# Fitting a nanobody to the strands and loops of a DUF4402 protein

The surface this nanobody covers is a stretch of beta strands with loops alongside, on a DUF4402 domain-containing protein from Abyssibacter. The strands offer isoleucine, leucine and valine next to serine and threonine, while the loops add asparagines and a tyrosine.

Target sequence: MSVLGLSATGAFAASQGNPGDTSSGSTTVTASVPPLIRIFNLADINLGTYNPSDNDNSNEGLSGSTDVCVLMNNSTTYNVIVSSNTAAFQLDSATASDSIAFTAEFNGSPLTYNTALAGNTPDSASSLAVSNCDSGDADELVITIDETVLEDALAANDYTATLTLLVAED

Starting nanobody: EVKLVESGGGLVQPGGSLRLSCAASGSTDRSYIMGWYRQTPGKQRDLVADILIGDITNYGDSVKGRFTISRDNTKNTVYLQMNSLKPEDTAVYYCYGVFGKLKQYWGQGTQVTVSS

The two are predicted to dock like this:
């Protein structure tokens, strides 16, 4: 039913005053802020050198971590996916033509390659523009290579991977 | 929801080529990842190739130099050009995508068989 440009005439939010001792009108001002998410505070992870001659039965392989800050301008949870330029959780060496597998955890939860980990709580900060998370509140990405993987690896000094972390609100 | 539909699989001789397509339809918010996994019987799915937002491409070691992933942004379609095919490439190829709030979707799979 076209109650006849009702949508056009009824679209005004403002109100208009009538003549009188006083007259009042109103206007509505609107703005919008989209949901925003930011990941930062990452550092490169150097796992160091495997040393089998340190052989006291207690060698655990290699492990390293980086803090990760994830801030949001709302109060929901977020998903994280981790991908690698090696197309798997592995470090590749061009000189040895070999790969060594690693495992990854985010805040103590195991990650699966290219698979969303849901339900993560954003870190605390006063704005998205800060340089760090609140102390003691940062998320953590942990990379671990089991000793048995290292025992089978070919010698090289160029095992590497570049990980991409993608985050989005739930 | 998003639906992923694969096409282009089939039987091919060693050294041959195939081109797989995967079209995304439905409520396709921004695409974060699209790509291909493959699975042989009794094994887990392995990543073949994917293309991330920003056109970052990743390839499994066994396909580097032989396979090329590409995307047509106007059609929400990802392609996998498979050249120099080997019997080891025989598998079911699954389209994979991550959309919206990083939700994951899978196609039904298409069989690729490399045999003389």

Every structure and binding outcome here is a computer prediction, not a measurement. Numbering is sequential along each chain and follows no antibody scheme. Each step alters the parent, meaning the best design so far, and all swaps are in the binder.

## CDR2 and CDR3 against the strands and loops

Step 1 pairs isoleucine 53 to threonine with tyrosine 96 to proline, and the variant ranks lower. In the parent, Ile53 of CDR2 only grazes target Leu166, and Tyr96 of CDR3 only grazes target Asn114. With both swapped, the model cannot place the nanobody reliably. Proline may distort the base of CDR3, but the effects of the two swaps cannot be separated.

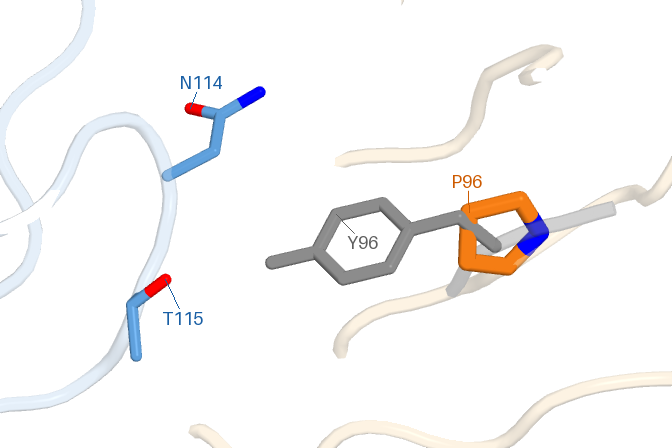
Tyrosine 96 to proline near target Asn114 and Thr115, with the old side chain gray, the new one orange and target residues blue. In every panel, a dashed line is a polar contact in that particular model; only those that persist from model to model count as bonds in the text.

Step 2, leucine 102 to glutamine, is predicted to weaken binding. This CDR3 leucine lies against target Asn79, Val80, Ile81, Val167 and Ala168, whereas the glutamine variant finds no dependable binding position. A polar amide is probably a poor match for that largely hydrophobic patch.

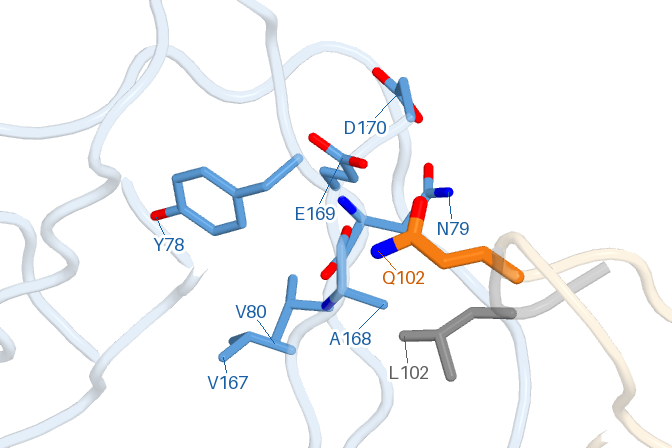
Leucine 102 to glutamine, laid onto the parent's pose, with target Asn79, Val80, Val167 and Ala168.

Step 3 changes asparagine 58 to alanine, and predicted affinity is far higher, so this becomes the parent. The CDR2 asparagine rested on target Asn85, and alanine meets both Asn85 and Ala87. Elsewhere, binder Tyr32 and Leu102 gain contact with target Leu166. A smaller side chain against this loop may let the whole nanobody settle closer.

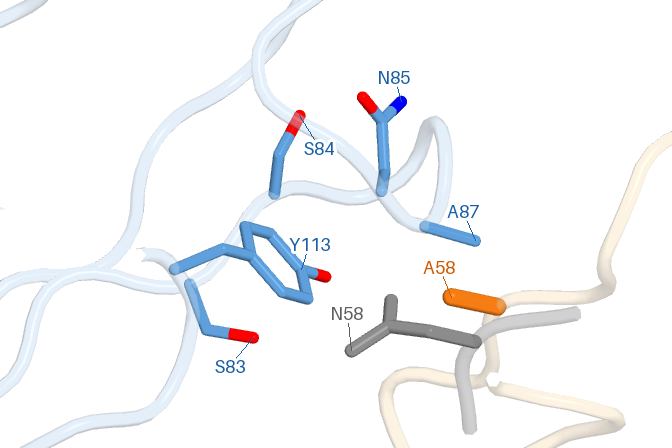
Asparagine 58 to alanine beside target Ser84, Asn85, Ala87 and Tyr113.

In step 4, tyrosine 96 to serine gives a poorer predicted binder. Tyrosine brushed target Asn114, while serine keeps no consistent contact. Binder Tyr32 also leaves target Leu166, and binder Gln104 loses its hydrogen bond to the backbone of target Asn114. The ring may help position neighbouring binder residues, a job that neither serine nor proline would do well.

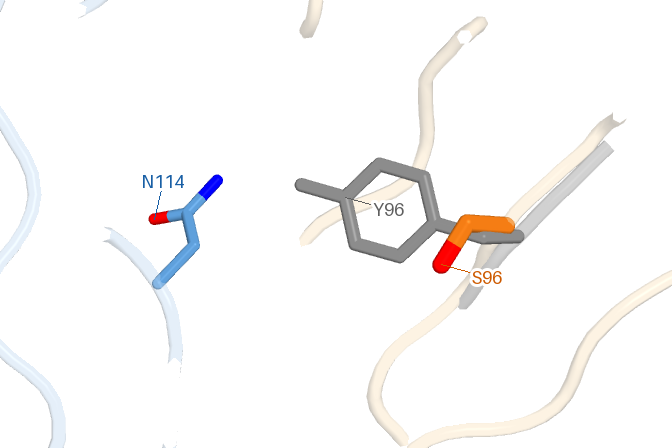
Tyrosine 96 to serine near target Asn114.

Step 5, tyrosine 59 to alanine in CDR2, ranks lower. Either side chain only skims target Thr86 and Ala87, and binder Tyr96 actually gains packing against target Asn114. The contacts do not explain this loss.

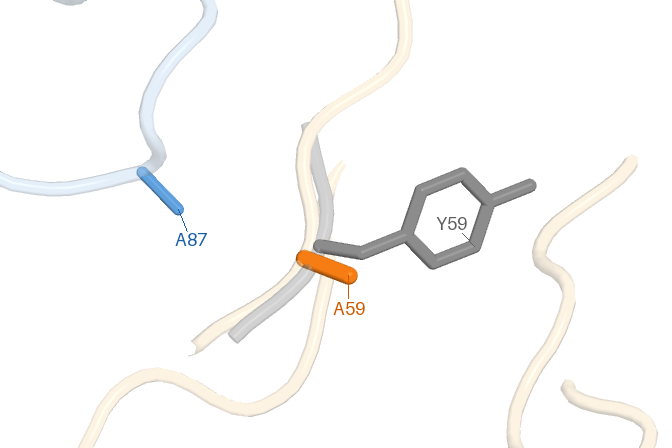
Tyrosine 59 to alanine near target Ala87.

## The Ile81 and Leu166 patch and the Asn85 loop of the target

With leucine 102 to valine in step 6, the nanobody is expected to be a much weaker binder. The parent's leucine spans target Asn79 to Ile81 and Leu166 to Ala168, but the valine variant has no convincing docked arrangement. Valine is hydrophobic too, yet shorter and branched nearer the backbone, which suggests that reach and shape also matter.

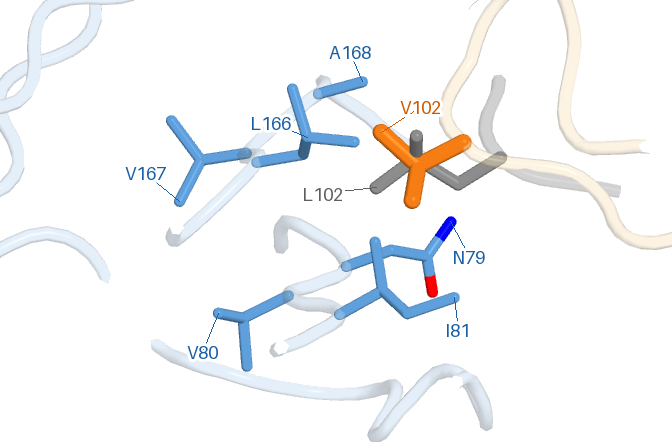
Leucine 102 to valine among target Asn79, Ile81, Leu166 and Ala168.

Step 7 takes alanine 58 to tyrosine, and predicted affinity is far lower. Alanine sat against target Asn85 and Ala87; with tyrosine, the placement of the nanobody becomes uncertain. There is probably too little room for a ring beside this loop.

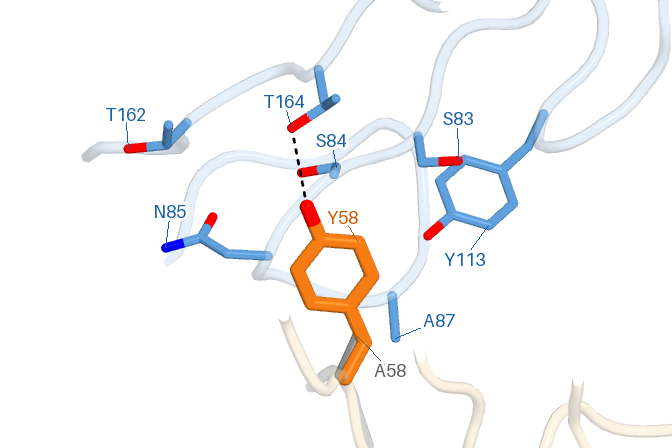
Alanine 58 to tyrosine with target Asn85, Ala87, Tyr113 and Thr164.

Step 8, alanine 58 to phenylalanine, ranks far lower. The fit against target Asn85 and Ala87 again gives way to an unreliable complex. Since phenylalanine lacks the hydroxyl of tyrosine, bulk is the likely problem in both.

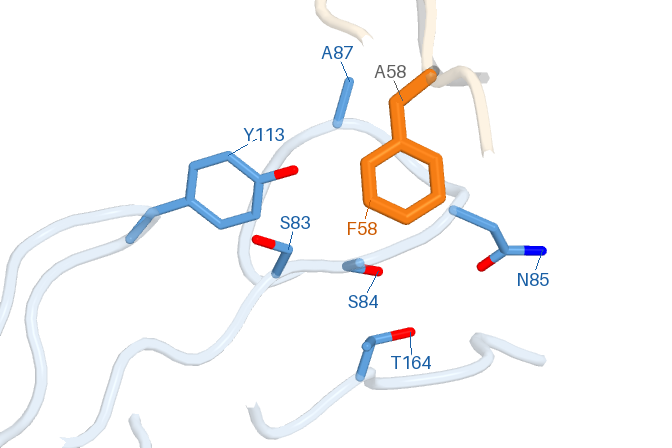
Alanine 58 to phenylalanine with target Asn85, Ala87, Tyr113 and Thr164.

Step 9 swaps leucine 102 to aspartate and is predicted to weaken binding sharply. No trustworthy pose replaces the one in which leucine covered target Ile81, Leu166 and their neighbours. Burying a short, charged side chain there would presumably strip away its water while returning little packing.

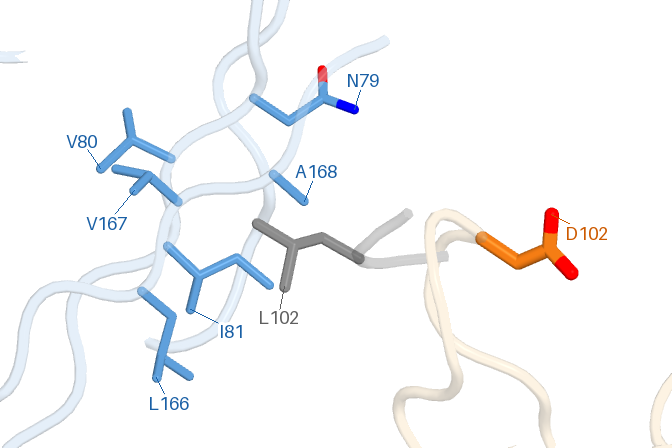
Leucine 102 to aspartate, laid onto the parent's pose, with target Val80, Ile81, Leu166 and Val167.

In step 10, isoleucine 33 to arginine makes a much poorer predicted binder. This CDR1 isoleucine leans on target Leu166, and with arginine the model cannot settle on a complex. A long, charged side chain seems ill suited to that hydrophobic contact.

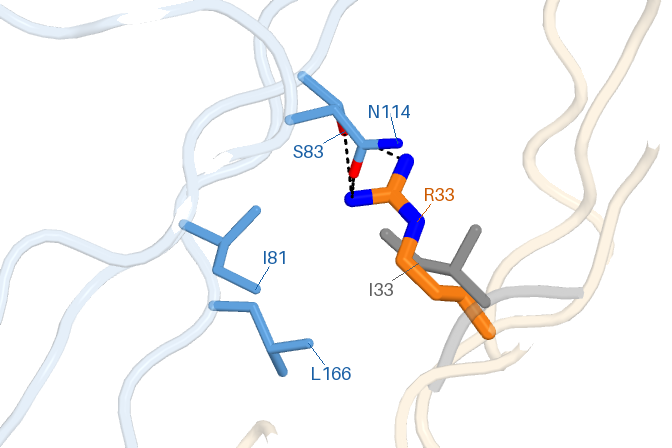
Isoleucine 33 to arginine near target Ile81, Ser83, Asn114 and Leu166.

## The target's C-terminal end and the area around Ser83

Step 11 combines leucine 52 to histidine with lysine 101 to asparagine, and the pair ranks far lower. In CDR2, position 52 trades packing on target Thr164 for a hydrogen bond to target Ser83. In CDR3, position 101 keeps its backbone hydrogen bond to target Asn79 but stops packing on target Glu169 and Asp170, and its bond to the Asp170 backbone moves to that of Glu169. Lost packing may outweigh the new bonds, though neither swap can be blamed alone.

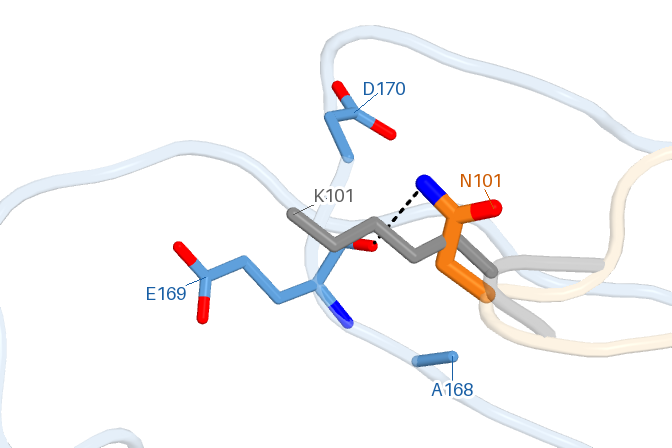
Lysine 101 to asparagine beside target Ala168, Glu169 and Asp170.

Step 12, lysine 101 to alanine, is predicted to strengthen binding and is carried forward. Alanine keeps the backbone hydrogen bond to target Asn79 and still touches target Asp170, while giving up the packing on Glu169 and the bond to the Asp170 backbone. Lysine looks like a natural partner for this acidic end, but it formed no salt bridge in the parent. Its flexible side chain may cost more to hold still than its contacts repay.

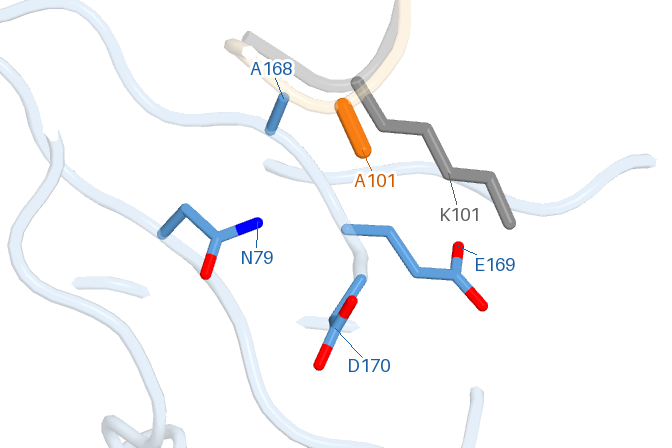
Lysine 101 to alanine beside target Asn79, Ala168, Glu169 and Asp170.

After leucine 52 to tyrosine in step 13, predicted affinity is much lower. Leucine's contact with target Thr164 is replaced by packing on target Ser83 and a hydrogen bond to target Tyr113. The ring may fit awkwardly enough to cancel any benefit from that bond.

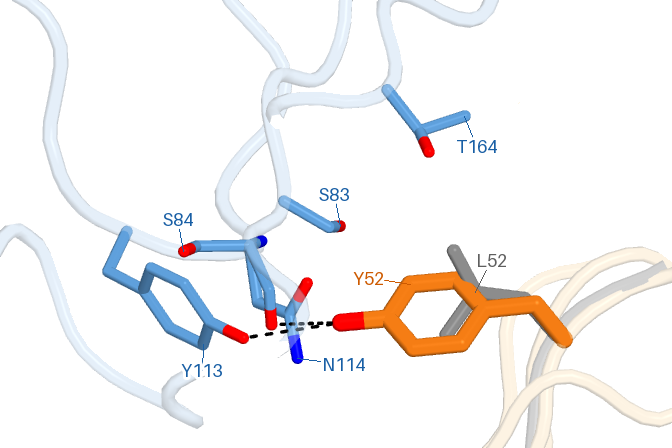
Leucine 52 to tyrosine among target Ser83, Tyr113, Asn114 and Thr164.

Step 14 brings aspartate 50 to glutamine together with glutamine 104 to serine, giving a better predicted binder that becomes the parent. In CDR2, Asp50 hydrogen bonded to target Asn114. Gln50 keeps that partner and also bonds to target Ser83, Tyr113 and the backbone of Ser84. Position 104 in CDR3 makes only glancing contact with target Asn114, before and after.

The surroundings shift as well. Binder Tyr37 gains a hydrogen bond to target Asn114, binder Ile56 meets target Asn85, binder Leu52 moves from target Thr164 to Ser83, and binder Ala58 leaves target Ala87. Glutamine is longer than aspartate and can both donate and accept hydrogen bonds, which plausibly suits this polar area, but neither swap is tested alone.

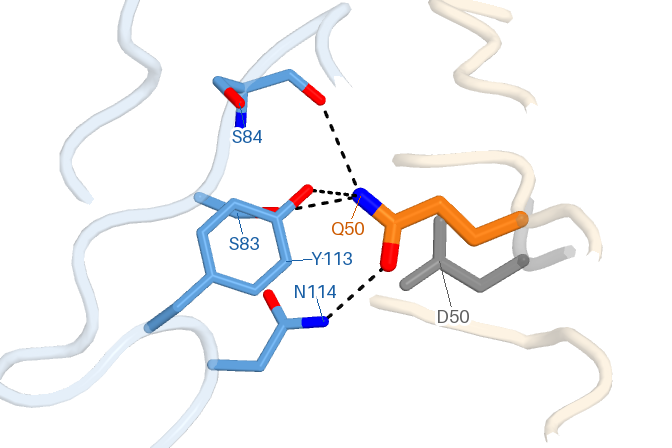
Aspartate 50 to glutamine among target Ser83, Ser84, Tyr113 and Asn114.

Step 15, leucine 52 to phenylalanine, is expected to give a far weaker binder. Leucine rested on target Ser83, and phenylalanine extends to Ser84 and Thr164 as well, so lost contact is not the explanation. Every ring tried at this position comes with a large drop, hinting that the site prefers the shape of leucine.

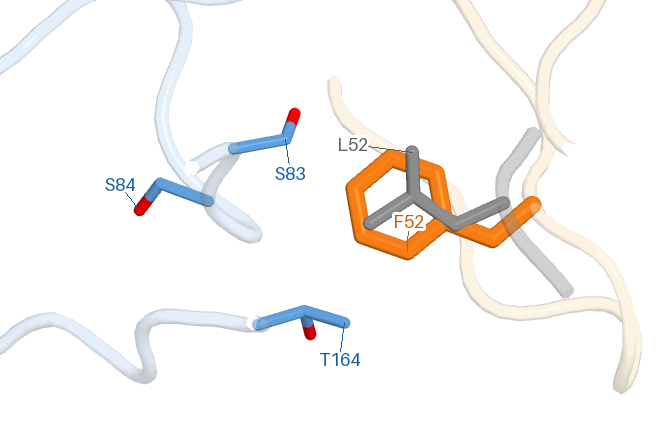
Leucine 52 to phenylalanine against target Ser83, Ser84 and Thr164.

Step 16 joins glutamine 50 to serine with alanine 58 to threonine, and the variant ranks lower. Ser50 has no lasting contact in place of glutamine's hydrogen bonds. Thr58 retains alanine's packing on target Asn85 and Thr86 and adds a bond to the backbone of target Ser84. Binder Leu52 regains target Thr164, but binder Tyr37 and Ile56 lose target Asn114 and Asn85, respectively. Serine is probably too short to sustain the polar network, although threonine may share the blame.

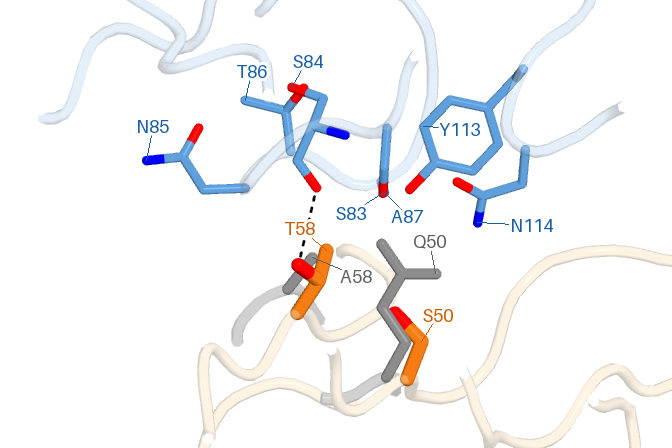
Glutamine 50 to serine and alanine 58 to threonine with target Ser83, Ser84, Asn85, Thr86, Tyr113 and Asn114.

## The whole interface

The best design overall comes from step 14 and ranks far higher than the start. It carries aspartate 50 to glutamine, asparagine 58 to alanine, lysine 101 to alanine and glutamine 104 to serine, and its interface is modelled with confidence.

Final nanobody: EVKLVESGGGLVQPGGSLRLSCAASGSTDRSYIMGWYRQTPGKQRDLVAQILIGDITAYGDSVKGRFTISRDNTKNTVYLQMNSLKPEDTAVYYCYGVFGALKSYWGQGTQVTVSS

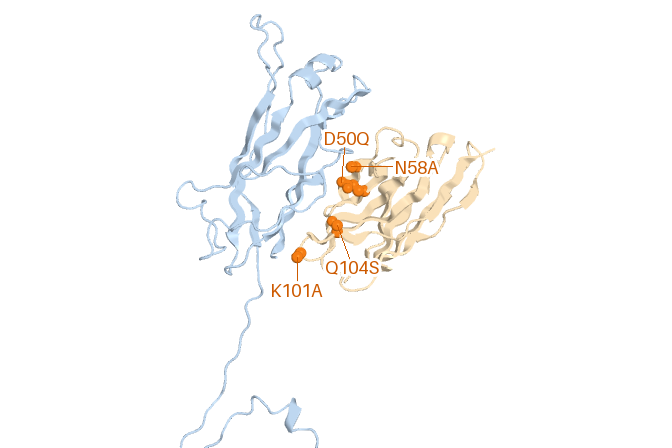
The whole final complex, with the target pale blue, the binder pale orange and side chains that differ from the start as orange spheres.

The predictions favor hydrophobic cover for the target's Ile81 and Leu166 patch, supplied by binder Leu102 with Tyr32, Ile33 and Val98. Toward target Ser83, Tyr113 and Asn114, they favor hydrogen bonding from binder Gln50 (introduced together with Ser104), helped by Tyr37 and Tyr96. Alanine is preferred at binder position 58, against the target's Asn85 loop, and at 101, where the backbone makes the bond to target Asn79. Binder Leu52 and Tyr59 are worth keeping. In the framework, Lys64 forms a salt bridge with target Asp92 and Asp61 puts a like charge close to it, but neither position is varied.

The swaps to avoid, on these predictions, are shorter or polar side chains at binder position 102, arginine at 33, rings at 52 or 58, and removal of the ring at 96. Extra contacts alone are a poor guide, since the modelled surface appears to reward the appropriate size and chemistry at each position.